# Mutating a nanobody against a bacterial transposase

The target is a bacterial IS204/IS1001/IS1096/IS1165 transposase DDE domain-containing protein, possibly just one domain of it. The site of interest is mostly helical, with some strand and loop residues, and mixes charged, polar and hydrophobic side chains.

Target sequence: MNASYASLIKECFPHAKLVVDRFHIVKHLIRSFEDIRLRVMKSFDRNDPIQAKHYRQVKALSRLLITRQDMLVYDKWTKWRNFGWAYLTESEVVERLLSTSDELRIAYAYY

The binder is a 113-residue nanobody, which starts as: DVQLVESGGGLVQPGGSLRLSCAASESILFIYPLAWYRQGPGEQRELVAVINTRGGPNYADSVKGRFTISRDNAKNMVYLLMSNLRPEDTAVYYCNRGSFEPWGQGTQVTVSS

The predicted pose of the binder on its target:
């Protein structure tokens, strides 16, 4: 559904070398952040053990990904099953999720 | 390959102030939140402050009201202004994108009377 949208995001913001007034453009592109999350999630090859893990993480923690950055918990460490029961804050968990996809990271930064 | 370099540490008396700097090798502050972590002697590394991609700060309870995180996107810099320092703030301070390897060298802050 959104392969051309993903290509457009990569073309416009390949390494986050952003310029003035980009917020209007980025806001328009990530207005459907949930659509981007779903596309990225479905793009993982579930026959590959690493990508299957990324798929499960992005799927299971979707609610955390759609949480606004200023609403995340930054100062409370809890255990997270999807990361081997590691002690992480919500913000650190989101960083792990975003590391699975440059497209997701760029979209999230302006969401 | 973004590199983060910490600086600004030193020896300071209790109640004193220091400003730490984190220099990024390229323009990344619009897409990566940056955080200050610290690790005291024999302690685990802990998050101190974070500035999100929209410039919003968040702080650990232990430093709230005393520390201020800020950024200068044009210079690719993030700062931590530390005020009213206490001996328990003694630590190596690190700048990172969410507790990812590799960690930088860090910058030592020592609060001692």
């Amino acid at each position: 559904m959104n392969a051309s949208y993903a290509s457009l995001i990569k073309e416009c913001f390949p390494h986050a070398k952003l310029v003035v007034d980009r917020f209007h453009i980025v806001k328009h592109l990530i207005r459907s952040f949930e659509d981007i999350r779903l596309r990225v999630m479905k793009s993982f090859d579930r026959n590959d053990p690493i990508q299957a893990k990324h798929y499960r993480q992005v799927k299971a923690l979707s609610r955390l990904l759609i949480t606004r950055q200023d609403m995340l918990v930054y100062d409370k460490w809890t255990k997270w099953r999807n990361f081997g029961w590691a002690y992480l804050t919500e913000s650190e968990v989101v960083e792990r999720l975003l590391s699975t996809s440059d497209e997701l990271r760029i979209a999230y930064a302006y969401y | 390959d973004v590199q983060l370099v910490e600086s600004g540490g030193g020896l300071v008396q209790p109640g004193g102030s220091l400003r730490l700097s984190c220099a990024a090798s390229e323009s990344i502050l619009f897409i990566y939140p940056l955080a200050w972590y610290r690790q005291g002697p024999g302690e685990q590394r802990e998050l101190v402050a974070v500035i999100n991609t929209r410039g919003g700060p968040n702080y650990a309870d232990s430093v709230k009201g005393r520390f201020t995180i800020s950024r200068d996107n044009a210079k690719n810099m993030v700062y931590l202004l530390m005020s009213n320092l206490r001996p328990e703030d003694t630590a190596v301070y690190y700048c990172n994108r969410g507790s990812f390897e590799p960690w930088g060298q860090g910058t030592q802050v020592t609060v001692s009377s």

All structures and binding outcomes here come from computational prediction, not measurement. Numbering runs sequentially along each chain and follows no antibody scheme. Each mutant is made from the baseline, meaning the best design so far, and compared with it. The first baseline is the starting nanobody, which cannot be placed on the target with confidence.

## F30D + S99E

Against the target, F30D + S99E is predicted to perform worse than the baseline. Acids replace an aromatic ring in the binder's CDR1 loop and a small hydroxyl side chain in CDR3. Neither design has a reliable pose, so contacts cannot explain the result.

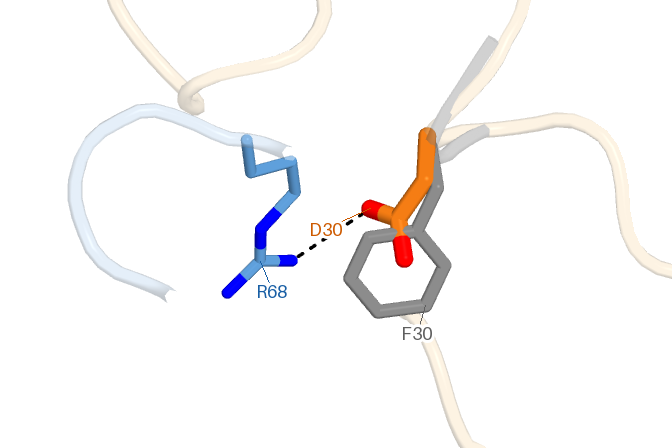
F30D near target Arg68, with the old binder laid onto the new pose, the old side chain gray, the new one orange and the target blue. The close-ups each come from a single predicted structure, whose polar contacts are dashed; the discussion ignores those that don't recur across predictions.

## I31L + N52R

With I31L + N52R in place, predicted binding is stronger than for the baseline. A defined interface appears. In CDR1, Leu31 packs against target Arg105 and Ile106, while in CDR2, Arg52 lies against target Gln69 and hydrogen-bonds to its backbone.

Leucine branches farther from the backbone than isoleucine, and arginine reaches farther than asparagine. Either change could improve the fit, and both are carried forward.

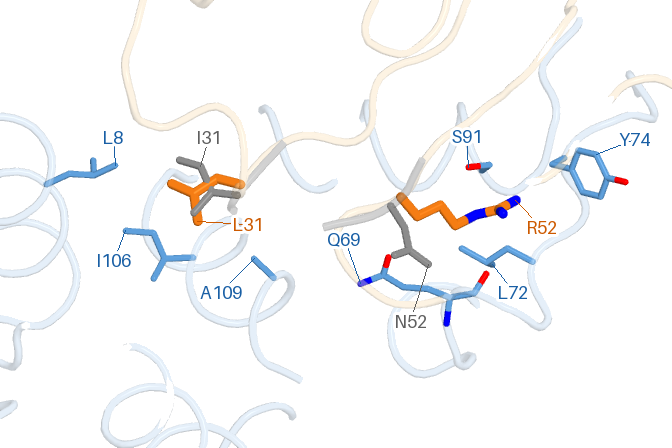
I31L and N52R among target residues including Gln69, Tyr74 and Ile106.

## F30R

Relative to the baseline, F30R makes the modelled interaction weaker. Binder Phe30 rests on target Tyr110, and with arginine there the nanobody no longer settles into a dependable pose. A flexible, charged chain is probably a poor substitute for the ring, so Phe30 stays.

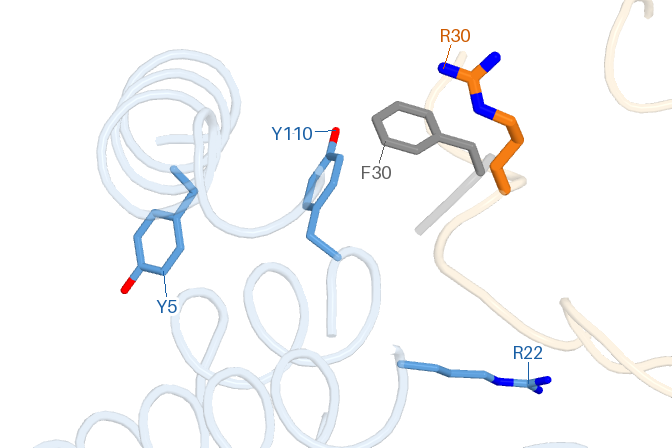
F30R with target Tyr5, Arg22 and Tyr110.

## G98M

In terms of predicted binding, G98M makes the binder superior to the baseline. Gly98 in CDR3 offers only a backbone hydrogen bond to target Arg96. Methionine keeps it and adds packing against target Glu92 and Glu95, plausibly along their hydrocarbon stems.

That seems to outweigh the loss of binder Tyr37's hydrogen bond to target Glu92 and binder Arg97's salt bridge to target Glu95. Met98 joins the baseline.

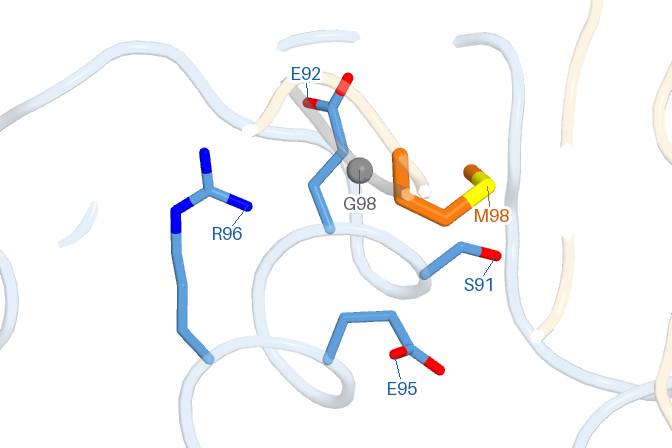
G98M with target Ser91, Glu92, Glu95 and Arg96.

## Y59G + S99R

What Y59G + S99R does is boost predicted binding. Binder position 59 only grazes target Tyr74 with either residue. At binder position 99, serine's hydrogen bond to target Glu92 becomes a salt bridge, and arginine also hydrogen-bonds to the backbone of target Tyr87. Packing against Glu92 and the backbone bond to target Arg96 persist.

Elsewhere, binder Arg54 gains contacts with target Gln69 and Ala109, and binder Arg97 recovers its salt bridge. Both mutations are kept.

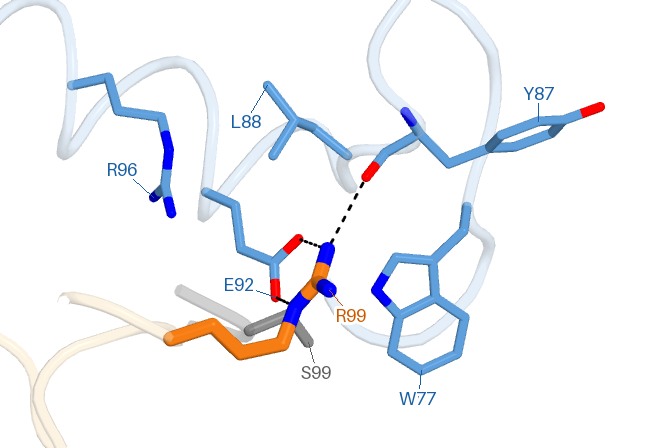
S99R with target Trp77, Tyr87, Leu88, Glu92 and Arg96.

## G59Y

Adding G59Y should make binding about the same. The restored tyrosine makes a backbone hydrogen bond to target Tyr74, while binder Arg54 loses its packing against target Ala109. This reversion separates the previous pair: since position 59 matters little, S99R probably supplied that gain. The baseline keeps Gly59.

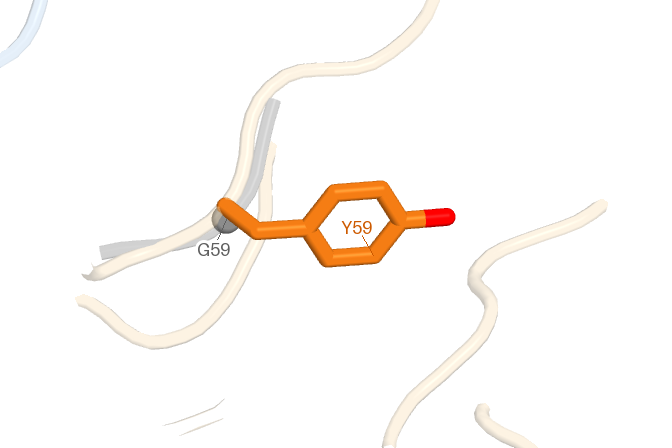
G59Y, with no target residue close enough to draw.

## F30Y + F100L

Against the target, F30Y + F100L is predicted to perform on par with the baseline. Binder position 30 trades a glancing contact with target Tyr110 for one with Ala109. In CDR3, Leu100 retains phenylalanine's packing against target Glu95 and Arg96 but misses target Ser99, and binder Pro33 and Arg54 also lose some packing.

Keeping a ring at 30 and a hydrophobic group at 100 may be sufficient. Neither mutation is adopted.

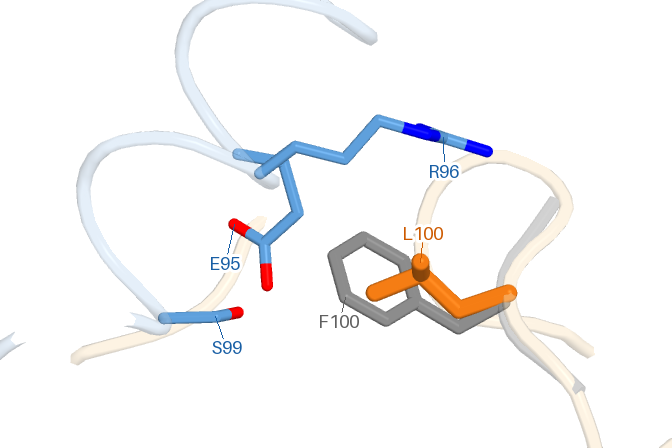
F100L with target Glu95, Arg96 and Ser99, the old binder laid onto the new pose.

## P57T

With P57T in place, computed binding is stronger than for the baseline. Neither residue at this CDR2 position touches the target consistently. Binder Pro33 gains packing against target Gln69, while binder Arg52 and Arg54 lose their hydrogen bonds to it, and Arg54 loosens from target Ala109.

These contacts do not explain the gain, although removing proline's backbone constraint may let the loop settle differently. Thr57 enters the baseline.

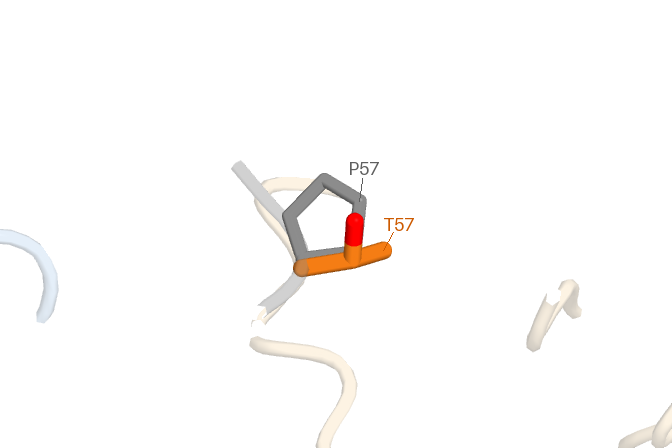
P57T, with no target residue near enough to be shown.

## I28N

Relative to the baseline, I28N makes the predicted interaction neither stronger nor weaker. Ile28 in CDR1 only brushes target Cys12, whereas asparagine packs against it and hydrogen-bonds to its backbone. Binder Ser27 also bonds to the backbone of target Glu11. Such bonds may merely replace those the groups already make with water. Ile28 stays.

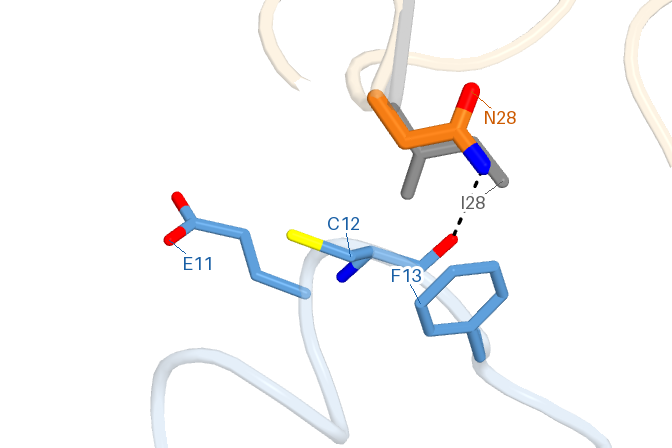
I28N with target Glu11, Cys12 and Phe13.

## G59Y on the Thr57 baseline

In terms of expected binding, G59Y leaves the binder level with the baseline. Now neither glycine nor tyrosine holds a lasting contact with the target. Binder Leu31 loses target Phe13 and binder Phe100 loses target Ser99, at no evident cost. Gly59 remains.

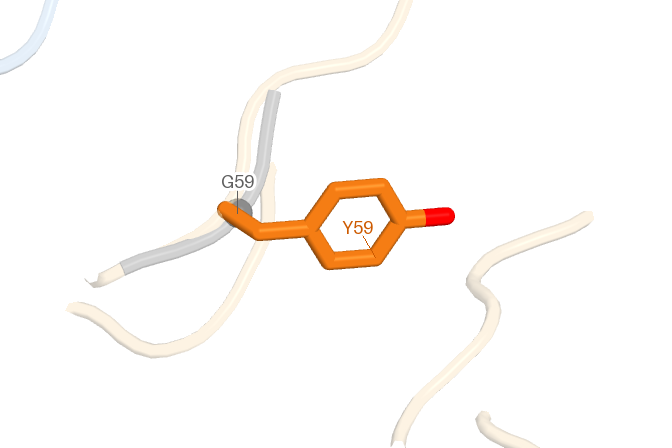
G59Y, the old binder laid onto the new pose, with no target residue in drawing range.

## Y32F + R54T

What Y32F + R54T does is sharply reduce predicted binding. In the baseline, binder Tyr32 packs against target Arg105, and binder Arg54 skims target Gln69, Ala109, Tyr110 and Tyr111. The mutant, lacking a hydroxyl and a long positive side chain, cannot be placed reliably. Either loss could be responsible, and the pair is dropped.

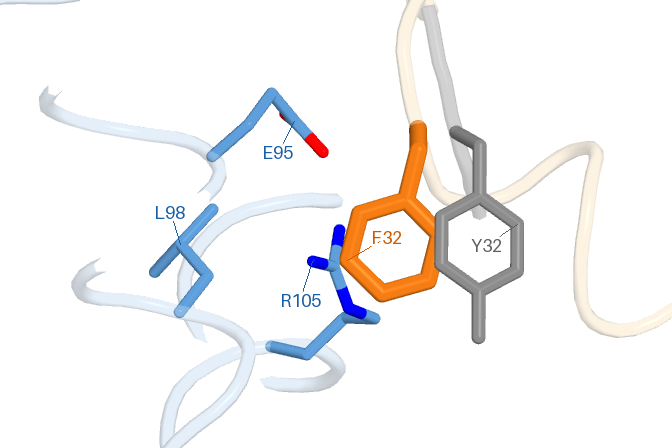
Y32F with target Glu95, Leu98 and Arg105, the mutant laid onto the earlier design's pose.

## L31F + V50F

Adding L31F + V50F should make binding much weaker. Binder Leu31 nestles against target Phe13, Arg105 and Ile106, and Val50 in CDR2 meets target Tyr74. With phenylalanine at both positions, no trustworthy pose remains. The side chains are still hydrophobic, so excess bulk at one or both is a likely cause. The baseline stands.

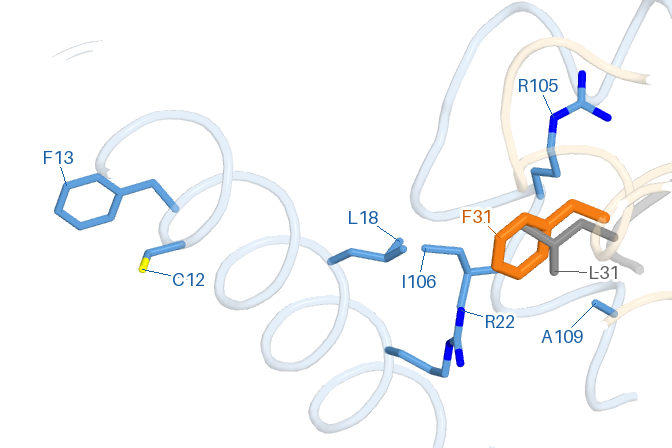
L31F among target residues including Phe13, Arg105 and Ile106.

## F30P + P33E

Against the target, F30P + P33E is computed to perform worse than the baseline. In CDR1, Pro30 packs against target Tyr5 in place of phenylalanine's light touch on Tyr110. Binder Glu33 hydrogen-bonds to target Ser91 but gives up proline's packing against target Gln69 and Glu95.

Binder Arg54, Arg97 and Met98 gain contacts, while Leu31, Leu47 and Arg52 lose some. Relocating a proline may reshape the loop, or target Glu95 may repel the new acid. Neither mutation is kept.

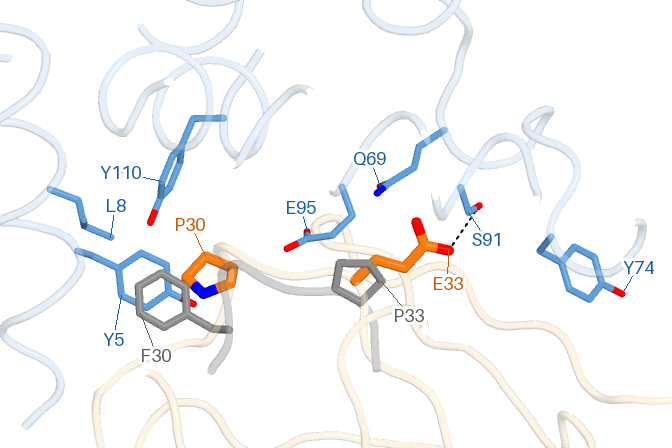
F30P and P33E among target residues including Tyr5, Gln69, Ser91, Glu95 and Tyr110.

## R54S + R99Q

With R54S + R99Q in place, modelled binding is far weaker than for the baseline. Binder Ser54 still brushes target Gln69 but no longer reaches Ala109 through Tyr111. Binder Gln99 packs against and hydrogen-bonds to target Glu92, yet lacks the salt bridge and the bond to target Tyr87.

Both mutations remove positive charge and reach, so the blame cannot be divided. Both arginines stay.

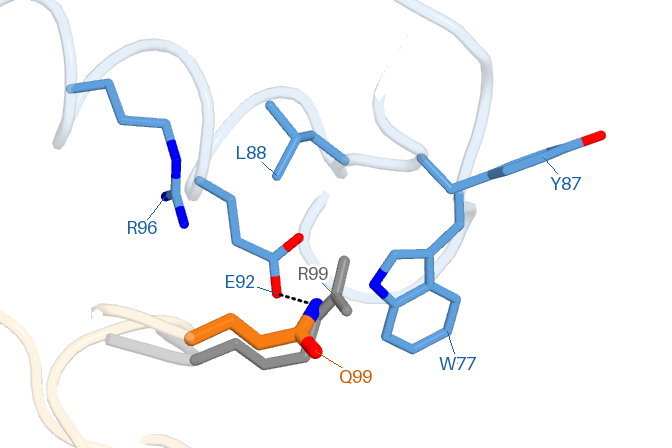
R99Q with target Trp77, Tyr87, Leu88, Glu92 and Arg96.

## P33T

Relative to the baseline, P33T leaves the predicted interaction about as strong. Threonine only lightly touches target Gln69 and Glu95, where proline packs, and binder Leu47 loses target Trp77. In exchange, binder Phe30, Arg52 and Thr53 gain contacts with target Tyr110, Gln69 and Ala109, respectively. The changes appear to cancel, and Pro33 is retained.

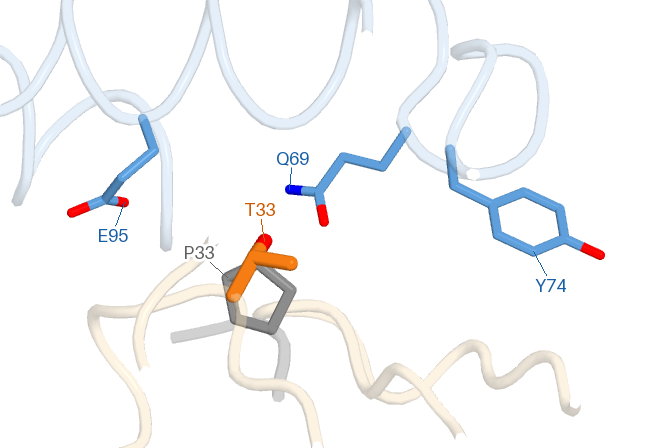
P33T with target Gln69, Tyr74 and Glu95.

## F100Q

In terms of predicted binding, F100Q makes the binder inferior to the baseline. Binder Phe100 spans target Glu95, Arg96 and Ser99, but glutamine packs against Arg96 alone. Binder Leu31, Pro33 and Arg99 lose packing too, although Arg97 regains its salt bridge.

Since leucine is tolerated here alongside F30Y, this helical surface probably needs hydrophobic cover more than a ring as such. Phe100 stays.

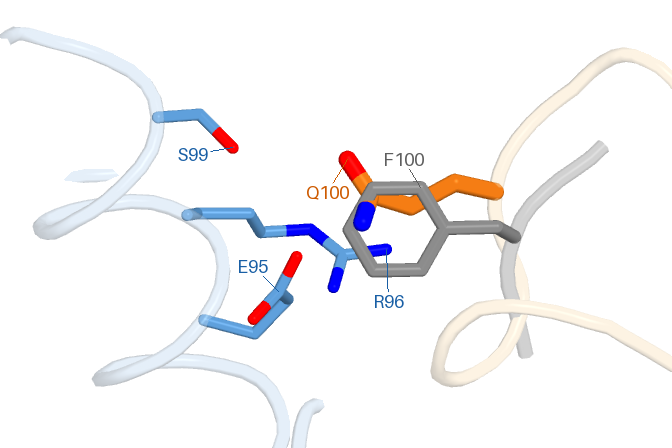
F100Q with target Glu95, Arg96 and Ser99.

## T53S + R99N

What T53S + R99N does is reduce computed binding. In CDR2, Ser53 preserves threonine's hydrogen bonds to target Gln69. Binder Asn99 still packs against target Glu92 but forms neither the salt bridge nor the bond to target Tyr87. The contacts point to position 99, though the pair does not isolate it. The baseline is unchanged.

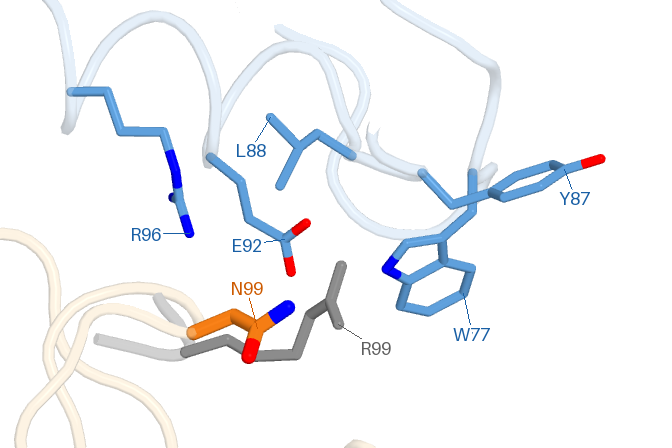
R99N with target Trp77, Tyr87, Leu88, Glu92 and Arg96.

## R52Y

Adding R52Y is expected to make binding far weaker. Tyrosine packs against target Gln69 and Asp70 just as arginine does, so the local contacts do not explain the drop. Binder Leu31 and Pro33 lose packing, while Gly59, Arg97 and Met98 gain contacts. Perhaps the acidic Asp70 favors a positive neighbor, or the rigid ring shifts the pose. Arg52 is retained.

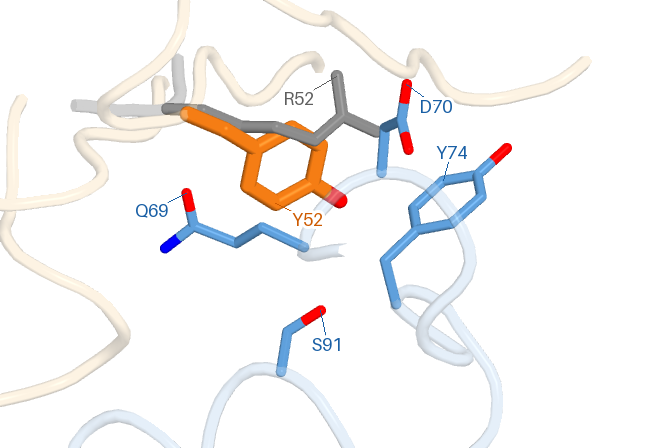
R52Y with target Gln69, Asp70, Tyr74 and Ser91.

## The resulting design

The best design carries I31L + N52R + P57T + Y59G + G98M + S99R. It is predicted to bind far better than the start, and its interface is modelled with confidence.

Its sequence is: DVQLVESGGGLVQPGGSLRLSCAASESILFLYPLAWYRQGPGEQRELVAVIRTRGGTNGADSVKGRFTISRDNAKNMVYLLMSNLRPEDTAVYYCNRMRFEPWGQGTQVTVSS

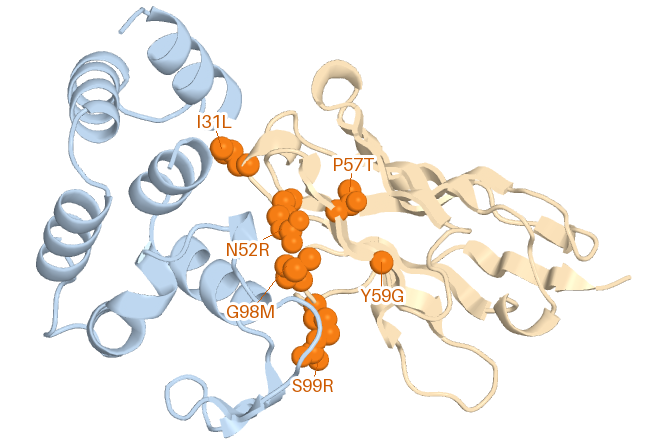
The whole final complex, with the target pale blue, the binder pale orange and side chains that differ from the start as orange spheres.

## What this target wants from a binder

The predictions favor a CDR3 that covers the target helix around Glu92, Glu95 and Arg96. That means methionine at 98 for packing, arginine at 99 to reach target Glu92 and the Tyr87 backbone, and a hydrophobic side chain at 100.

In CDR1, they favor leucine at 31 against target Phe13, Arg105 and Ile106, flanked by an aromatic residue at 30 and tyrosine at 32, with compact proline or threonine at 33. In CDR2, they favor arginine at 52 beside target Gln69 and Asp70, a hydroxyl at 53 to bond with Gln69, and threonine over proline at 57. Binder Val50 and framework Leu47 cover target Tyr74, with Leu47 also meeting Trp77. Binder position 59 accepts glycine or tyrosine.

The predictions disfavor arginine at binder position 30, tyrosine at 52 and glutamine at 100. Paired mutants also caution against acids at 30, 33 or 99, larger rings at 31 and 50, and shorter neutral replacements for Arg54 or Arg99. A new polar contact is not enough by itself, since the salt bridge from binder Arg97 to target Glu95 appears in several mutants predicted to bind more weakly.